Scientist: The target is a bacterial D-glucuronyl C5-epimerase family protein.

Target sequence: MTQGEGTSLLVRAYDVTRNEVFLEAARRALALMLLPVDRGGVARDVPEGLVLEEVASQRENAVLNGWIFSLFGLHDFLLVRPDDAVAVALDRTLAALCRWLPRYCGPYWSNYDTQGTLASPFYHRLHIAQLSALEMTFPERAVHFANARARFERQAASRGQSLRALITKAVQKLRQPPPGILR

Starting minibinder: MKFYFHFYFLSPMFKIQMDFIREYLKSKGKEGKSLLKLFEKVKDLPPNDPRVAEAFEKFAEFYLSQ

Backbone model:
């Protein structure tokens, strides 16, 4: 579970209990998430704004589903507590996501990350659901999310493209390092 | 405010977040499965029901203990 998912959980626990311990835990989780990658966080400054990665690594690798979960961690926190720094971070990461989104739009399927990993059928469906949530939540940017969502929906509905993606994903798994090193 | 109802309505993001919380809890053995059963019991209750608050409190305390 990413720090973004944990943040959203703690915000909901605060919302239903009003126990400040959960809100302060959510604030700490956000602070860790927003640390730069070279300081053990997942935040990477780029010209387009702020990228939220899944792991602290010098090599850029923006995993789409993790980025969107982290983005919603920021959003969910702001629903219960105004915070200017969090609001700026949310705006910056939304801007970057809209500009980077084409990197995940492959010719027949979605990409899992920016390093050439094709999404599994499970993660392709997850991308569709997450883009729908973004579209509903941020109407000023909805065209970016709607266009990618509709593209991925057409790809999932295509038997030929789905089969091509399944075969390509199987080949990628065969070329990965042995289990126990990177899984 | 609309923000409060957004958390409890059938938004695609809430459903997605809950699915991933389920997978997390499944990975945490018997205590995780016990918490899953607790969420199943309260899933249809209104958000102001004290049993909902108790469920989220237990889950958040478990999460923070990890």
């Amino acid at each position: 579970m990413t720090q973004g998912e944990g943040t959203s959980l703690l915000v909901r626990a605060y919302d239903v209990t009003r126990n400040e311990v959960f809100l302060e835990a959510a604030r700490r989780a956000l602070a860790l998430m927003l640390l730069p990658v070279d300081r053990g966080g997942v935040a990477r400054d780029v010209p387009e704004g702020l990228v939220l990665e899944e792991v602290a690594s010098q090599r850029e690798n923006a995993v789409l589903n993790g980025w969107i979960f982290s983005l919603f961690g920021l959003h969910d926190f702001l629903l219960v507590r105004p915070d200017d720094a969090v609001a700026v971070a949310l705006d910056r990461t939304l801007a970057a996501l809209c500009r980077w989104l084409p990197r995940y739009c492959g010719p027949y399927w979605s990409n899992y990350d920016t390093q050439g990993t094709l999404a599994s059928p499970f993660y392709h469906r997850l991308h569709i659901a997450q883009l729908s949530a973004l579209e509903m939540t941020f109407p000023e940017r909805a065209v970016h999310f709607a266009n990618a969502r509709a593209r991925f929906e057409r790809q999932a509905a295509s038997r030929g493209q789905s089969l091509r993606a399944l075969i390509t994903k199987a080949v990628q798994k065969l070329r990965q390092p042995p289990p126990g090193i990177l899984r | 405010m609309k923000f409060y109802f957004h958390f409890y309505f059938l938004s695609p993001m809430f459903k997605i977040q809950m699915d991933f919380i389920r997978e997390y809890l499944k990975s945490k053995g018997k205590e995780g499965k016990s918490l899953l059963k607790l969420f199943e019991k309260v899933k249809d209750l209104p958000p102001n029901d004290p049993r909902v608050a108790e469920a989220f409190e237990k889950f958040a305390e478990f999460y923070l203990s990890q």

All structures and binding effects here are computed by a model rather than measured.

What does M13L/Y63F do to the binder?

Colleague: Predicted affinity falls. The binder's Met13, in helix 2, lies against target Phe69, Phe72 and Ala133, and the shorter, branched leucine misses Phe69. In helix 4, Tyr63 covers target Met1, Gly6, Leu9 and Leu10, while phenylalanine keeps only Gly6. Either loss could be responsible, and the starting design remains the running best.

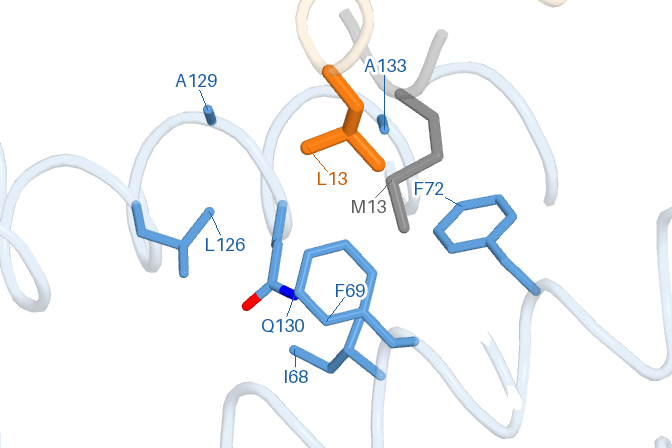
M13L near target Phe69, Phe72 and Ala133, with the old side chain gray, the new one orange and target residues blue. Here and below, any dashes link polar atoms that lie close in one sampled model; a bond that most other predictions lack is treated as absent in the text.

Scientist: And F3Y/L64W?

Colleague: This mutant scores below the running best, and the model cannot place it reliably. The binder's Phe3 is a loop residue without a lasting target contact, whereas its Leu64, in helix 4, nestles among target Leu10, Phe22 and Ala25. Tryptophan may be too bulky there, though neither edit is tested alone.

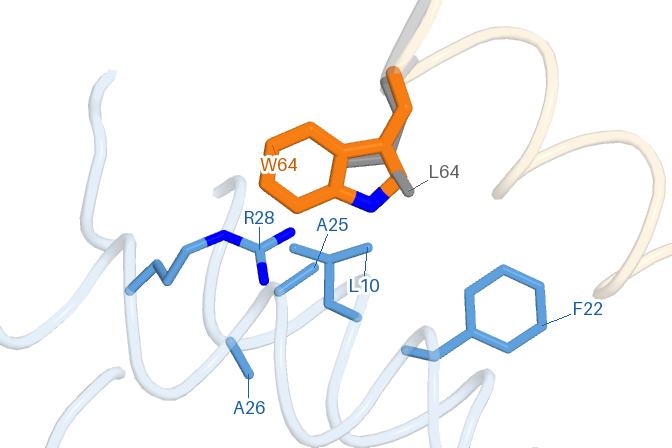
L64W laid onto the earlier pose, near target Leu10, Phe22 and Ala25.

Scientist: What about F5N/F7L?

Colleague: Predicted affinity rises, making this the running best. The binder's loop position 5 has no steady contact before or after. In helix 1, Phe7 rests on target Leu79, while its leucine replacement only grazes target Arg12. These contacts don't explain the gain.

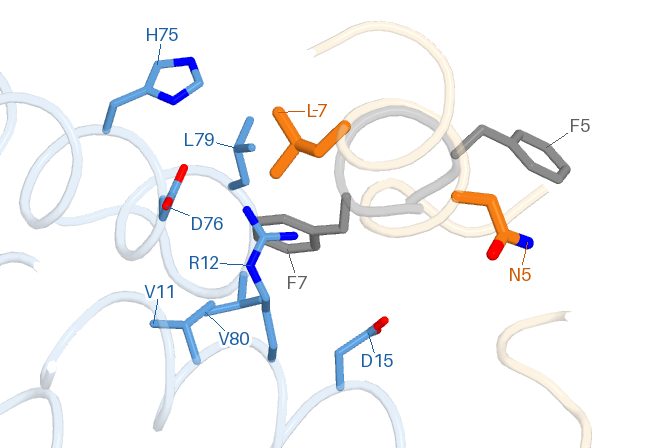
F7L and F5N near target Arg12, Asp15 and Leu79.

Scientist: How does P12I/I21L fare on that background?

Colleague: Predicted affinity drops sharply. The binder's Pro12, in the loop before helix 2, sits against target Ala133 and Met136. Isoleucine meets target Ala129 instead, and the pose shifts. The binder's Leu21 presses on target Met1 and Leu9, which Ile21 only brushes, but its Glu61 and Leu64 lose target Phe22. Proline's rigid ring may help set the binder's orientation.

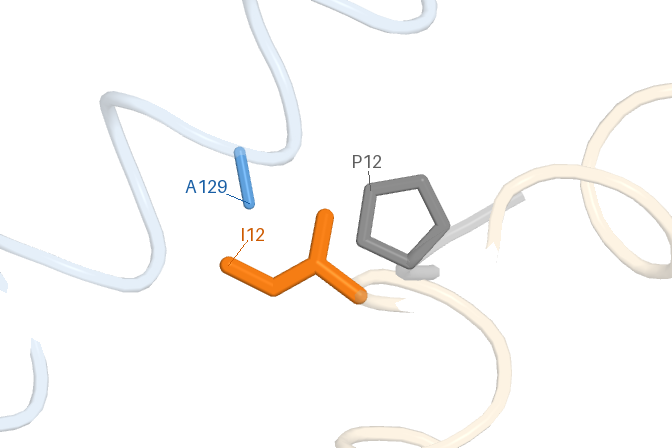
P12I near target Ala129, with the old binder laid onto the new pose.

Scientist: What happens with I16L/E57Y/Y63N?

Colleague: The mutant scores far below the running best, with no dependable placement. All the edits alter contacting binder residues: Ile16 meets target Phe69, Ala129 and Gln130, Glu57 lies on target Phe22, and Tyr63 covers the patch around target Leu9 and Leu10. Small, polar asparagine seems a poor cover for those leucines, but the effects can't be separated.

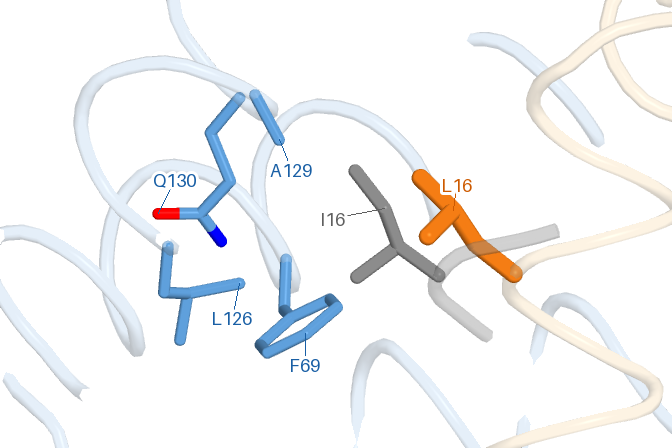
I16L laid onto the earlier pose, near target Phe69, Ala129 and Gln130.

Scientist: And M13G/Q17N, both in helix 2?

Colleague: Predicted affinity decreases greatly, and the pose becomes uncertain. In the running best, Met13 fills a largely hydrophobic site formed by target Ile68, Phe69, Phe72, Gln130 and Ala133. Glycine offers no side chain and tends to weaken helices. The binder's Gln17 hydrogen-bonds to target Ser8 and Arg12, which the shorter asparagine may struggle to reach.

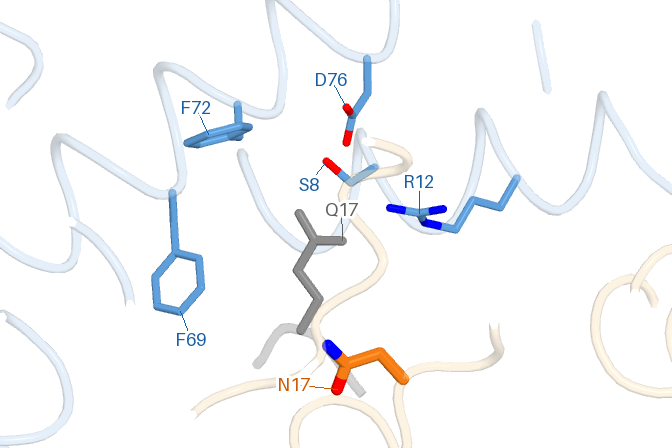
Q17N laid onto the earlier pose, near target Ser8, Arg12 and Asp76.

Scientist: What does P12E/Q17E do?

Colleague: It is predicted to destabilize the complex severely, and no trustworthy pose emerges. A charge replaces the binder's Pro12 beside nonpolar target Ala133 and Met136. At binder position 17, glutamate keeps glutamine's length but cannot donate hydrogen bonds. It might suit target Arg12, yet nearby target Asp76 could repel it.

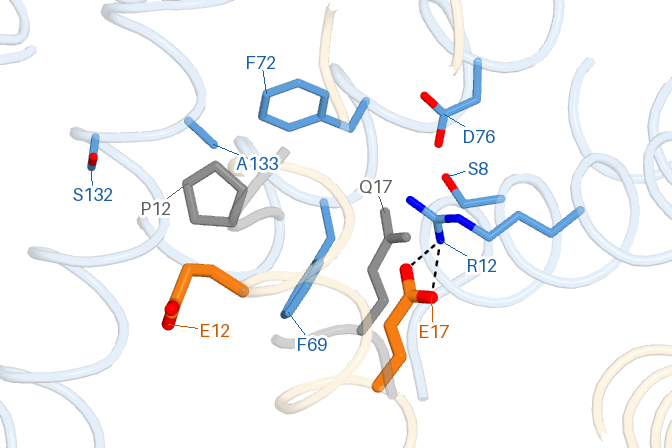
Q17E and P12E near target Ser8, Arg12, Asp76 and Ala133.

Scientist: How about K2M/Y24F/E57K?

Colleague: Predicted affinity decreases. Binder position 2 makes no lasting contact either way, and Phe24 touches target Met1 just as Tyr24 does. The clearer change is in helix 4, where Lys57 meets target Thr17 instead of Phe22. The binder's Phe59 gains target Met1, but its Phe56 loses target Ala13 and Val16, so poorer seating of this helix is a plausible cause.

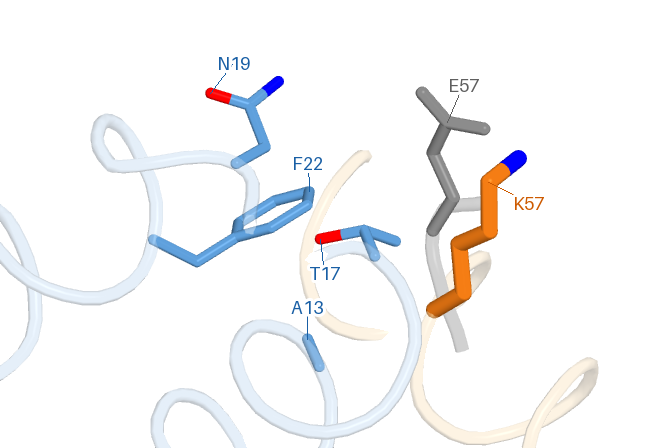
E57K near target Thr17 and Phe22.

Scientist: And K2Q/F14H/Y63T?

Colleague: That mutant scores well below the running best and has no reliable docked position. The binder's Lys2 has no steady contact to lose. Its Phe14, in helix 2, rests against target Arg12, and histidine is smaller and more polar. Threonine at binder position 63 probably cannot cover the surface that tyrosine spans from target Met1 to Leu10.

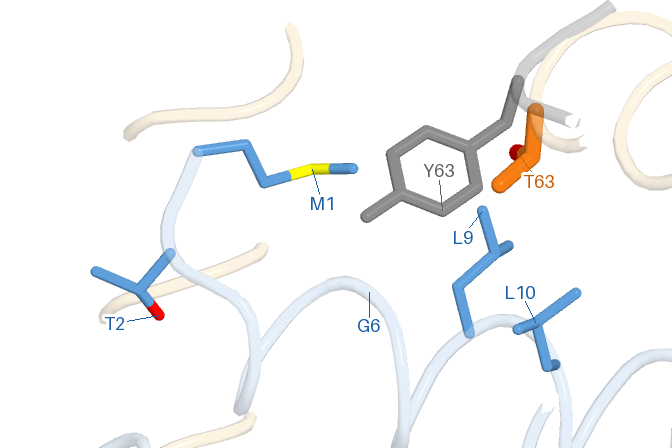
Y63T laid onto the earlier pose, near target Met1, Gly6, Leu9 and Leu10.

Scientist: What comes of Y4M/I21V?

Colleague: Predicted affinity increases greatly, and this becomes the running best. The binder's loop residue Tyr4 touches target Asp15, while methionine finds no regular partner. In helix 2, Val21 settles against target Leu9, where isoleucine only skims Met1 and Leu9. The smaller side chain may fit more snugly, though these modest changes don't fully account for so large a gain.

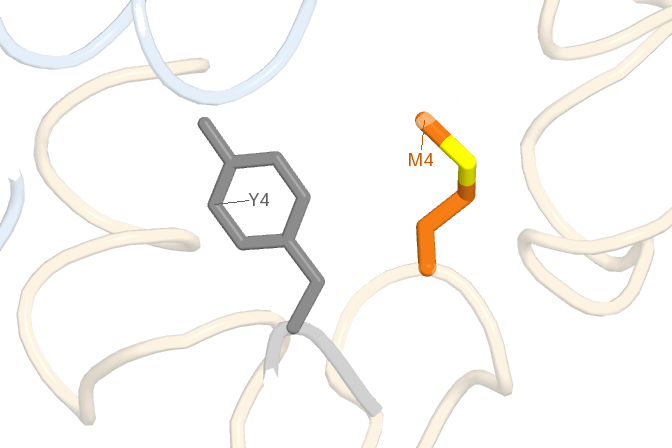
Y4M with the old binder laid onto the new pose and no target residue close enough to draw.

Scientist: From there, what does I16M/Q17H do?

Colleague: Predicted affinity falls steeply. The binder's Ile16 lies against target Phe69 and Ala129, whereas methionine goes to target Leu126. His17 touches target Glu5 and Leu9, giving up glutamine's hydrogen bonds to target Ser8 and Arg12 and its contact with Phe69. The binder's Phe14 also loses target Arg12. The ring apparently cannot reproduce the geometry of glutamine's amide.

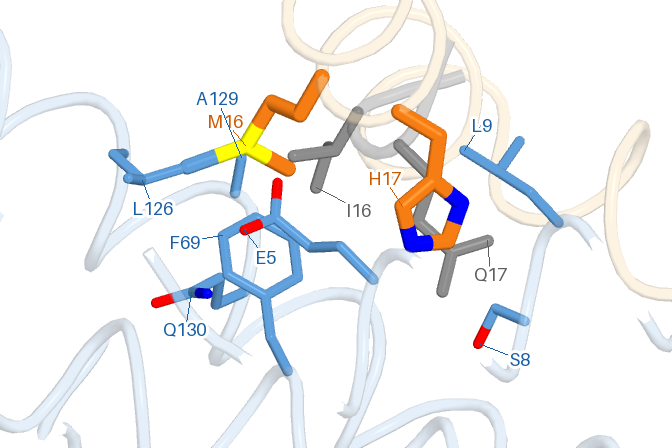
Q17H and I16M near target Glu5, Ser8, Leu9, Phe69 and Leu126.

Scientist: What about Y8L/F20A?

Colleague: The pair is predicted to stabilize the complex and is carried forward. In helix 1, Tyr8 hardly reaches target Arg12. Leucine tucks among target Val11, Arg12, Asp15, Asp76 and Leu79, with a backbone hydrogen bond to Arg12, and the binder's His6 gains a hydrogen bond to target Asp15. In helix 2, Ala20 keeps target Phe69 but gives up phenylalanine's contacts with target Glu5, Phe122 and Leu126. Leucine's fit may outweigh that loss, or removing bulk may itself help.

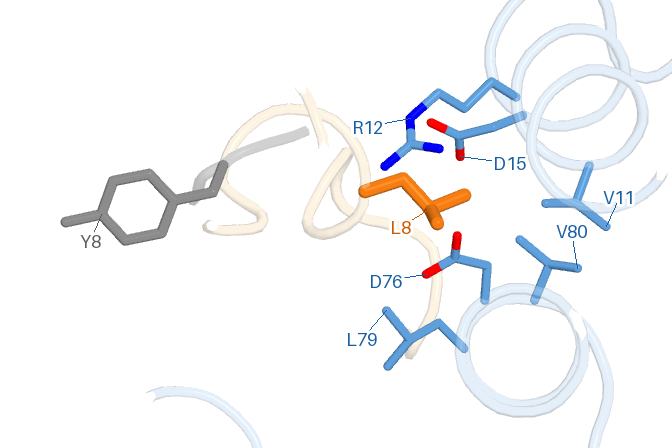
Y8L near target Val11, Arg12, Asp15, Asp76 and Leu79, with the old binder laid onto the new pose.

Scientist: And F3E/M4Y/Y24W?

Colleague: Predicted affinity rises, giving a new running best. The edited residues contribute little directly: Glu3 grazes target Asp15 and Arg18, the restored Tyr4 brushes target Asp15, and Trp24 loses tyrosine's contact with target Met1. The gain may come from their neighbors. The binder's Asn5 now hydrogen-bonds through its backbone to target Asp15 and also bonds to the backbone of target Leu79. The binder's Leu7 settles on that leucine too, although its His6 loses the bond to Asp15.

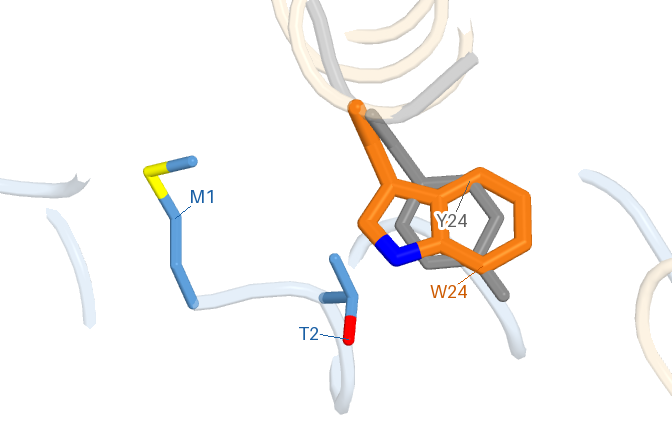
Y24W near target Met1 and Thr2.

Scientist: How does Y4H/P12S compare?

Colleague: It scores far below the running best. The binder's His4 loses tyrosine's light touch on target Asp15, and Ser12 keeps neither of proline's partners, target Ala133 and Met136. The pose shifts, making some new contacts but breaking the binder's Asn5 hydrogen bonds and separating its Leu8 from target Val11. This again suggests that proline helps position the binder.

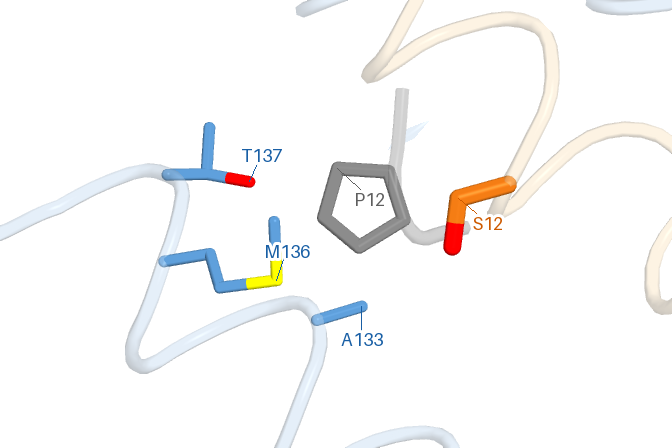
P12S near target Ala133, Met136 and Thr137.

Scientist: What does K2R/L8F do?

Colleague: It is predicted to destabilize the complex strongly. The binder's Arg2 loses lysine's faint contact with target Val16. Phe8 retains all of leucine's contacts and adds target Val80, yet the binder's Asn5 loses its hydrogen bonds to target Asp15 and Leu79. The larger ring may push the neighboring loop away, although the arginine could also contribute.

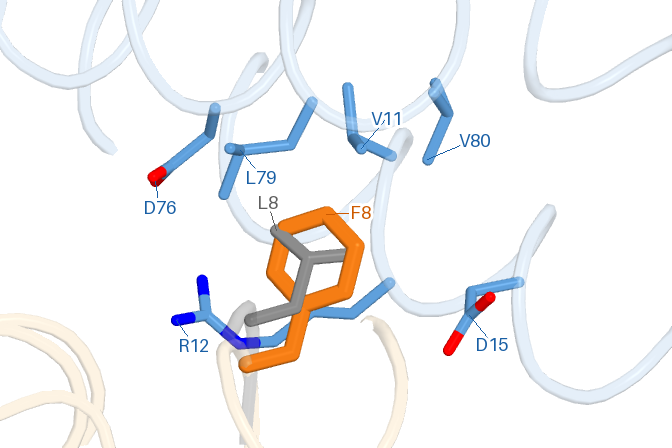
L8F near target Val11, Arg12, Asp15, Asp76, Leu79 and Val80.

Scientist: And A53E/F59I, in helix 4?

Colleague: Predicted affinity is essentially unchanged, so the running best stays. The binder's Glu53 keeps alanine's contact with target Val16 and adds Thr17, while Ile59 meets target Leu9 as phenylalanine does. That leucine gains the binder's Tyr63 and loses its Val21, which looks like an even trade.

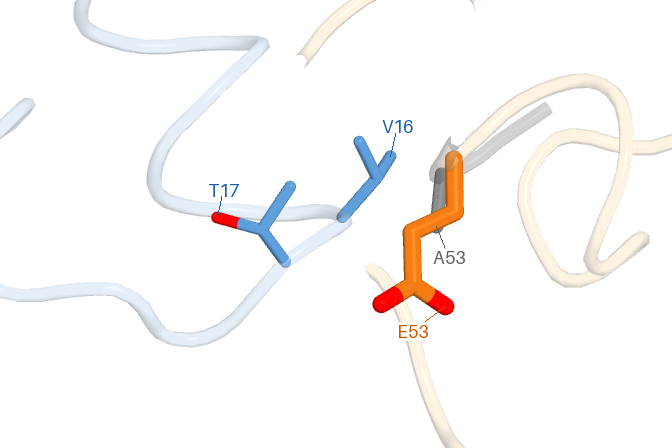
A53E near target Val16 and Thr17.

Scientist: Which design is best overall?

Colleague: The one reached with F3E/M4Y/Y24W. It scores far above the start, with a confidently predicted interface. Since position 4 returns to tyrosine, its net edits are F3E/F5N/F7L/Y8L/F20A/I21V/Y24W.

Final sequence: MKEYNHLLFLSPMFKIQMDAVREWLKSKGKEGKSLLKLFEKVKDLPPNDPRVAEAFEKFAEFYLSQ

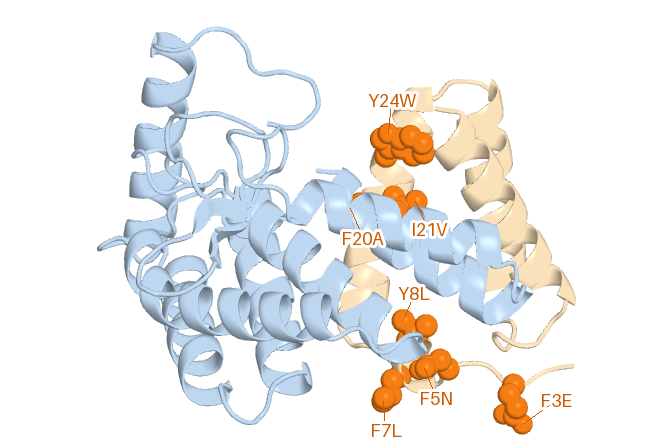
The final complex, with the target pale blue, the binder pale orange and side chains that differ from the start shown as orange spheres.

Scientist: So what does this target want from a binder?

Colleague: The edits all come in groups, so single-position preferences are inferences. The predictions favor a binder with Pro12 against target Ala133 and Met136, followed by the long, flexible Met13 and branched Ile16 around target Phe69. Binder position 17 suits glutamine, whose neutral amide bonds to target Ser8, Arg12 and Asp76, with aromatic Phe14 also against that arginine. Small side chains serve at binder positions 20 and 21.

Near target Asp15 and Leu79, the predictions favor leucines at binder positions 7 and 8, with Asn5 supplying hydrogen bonds. Helix 4 covers the hydrophobic surface of target Leu9, Leu10, Val16 and Phe22 using Phe56, Glu57, Tyr63 and Leu64, while binder positions 53 and 59 appear more tolerant.

They argue against replacing the binder's Pro12, Ile16, Gln17 or Tyr63, shortening its Met13, placing lysine at 57, or putting bulky rings at 8 or 64. An added contact seems to be worth little if it displaces the hydrogen bonds and packing around it.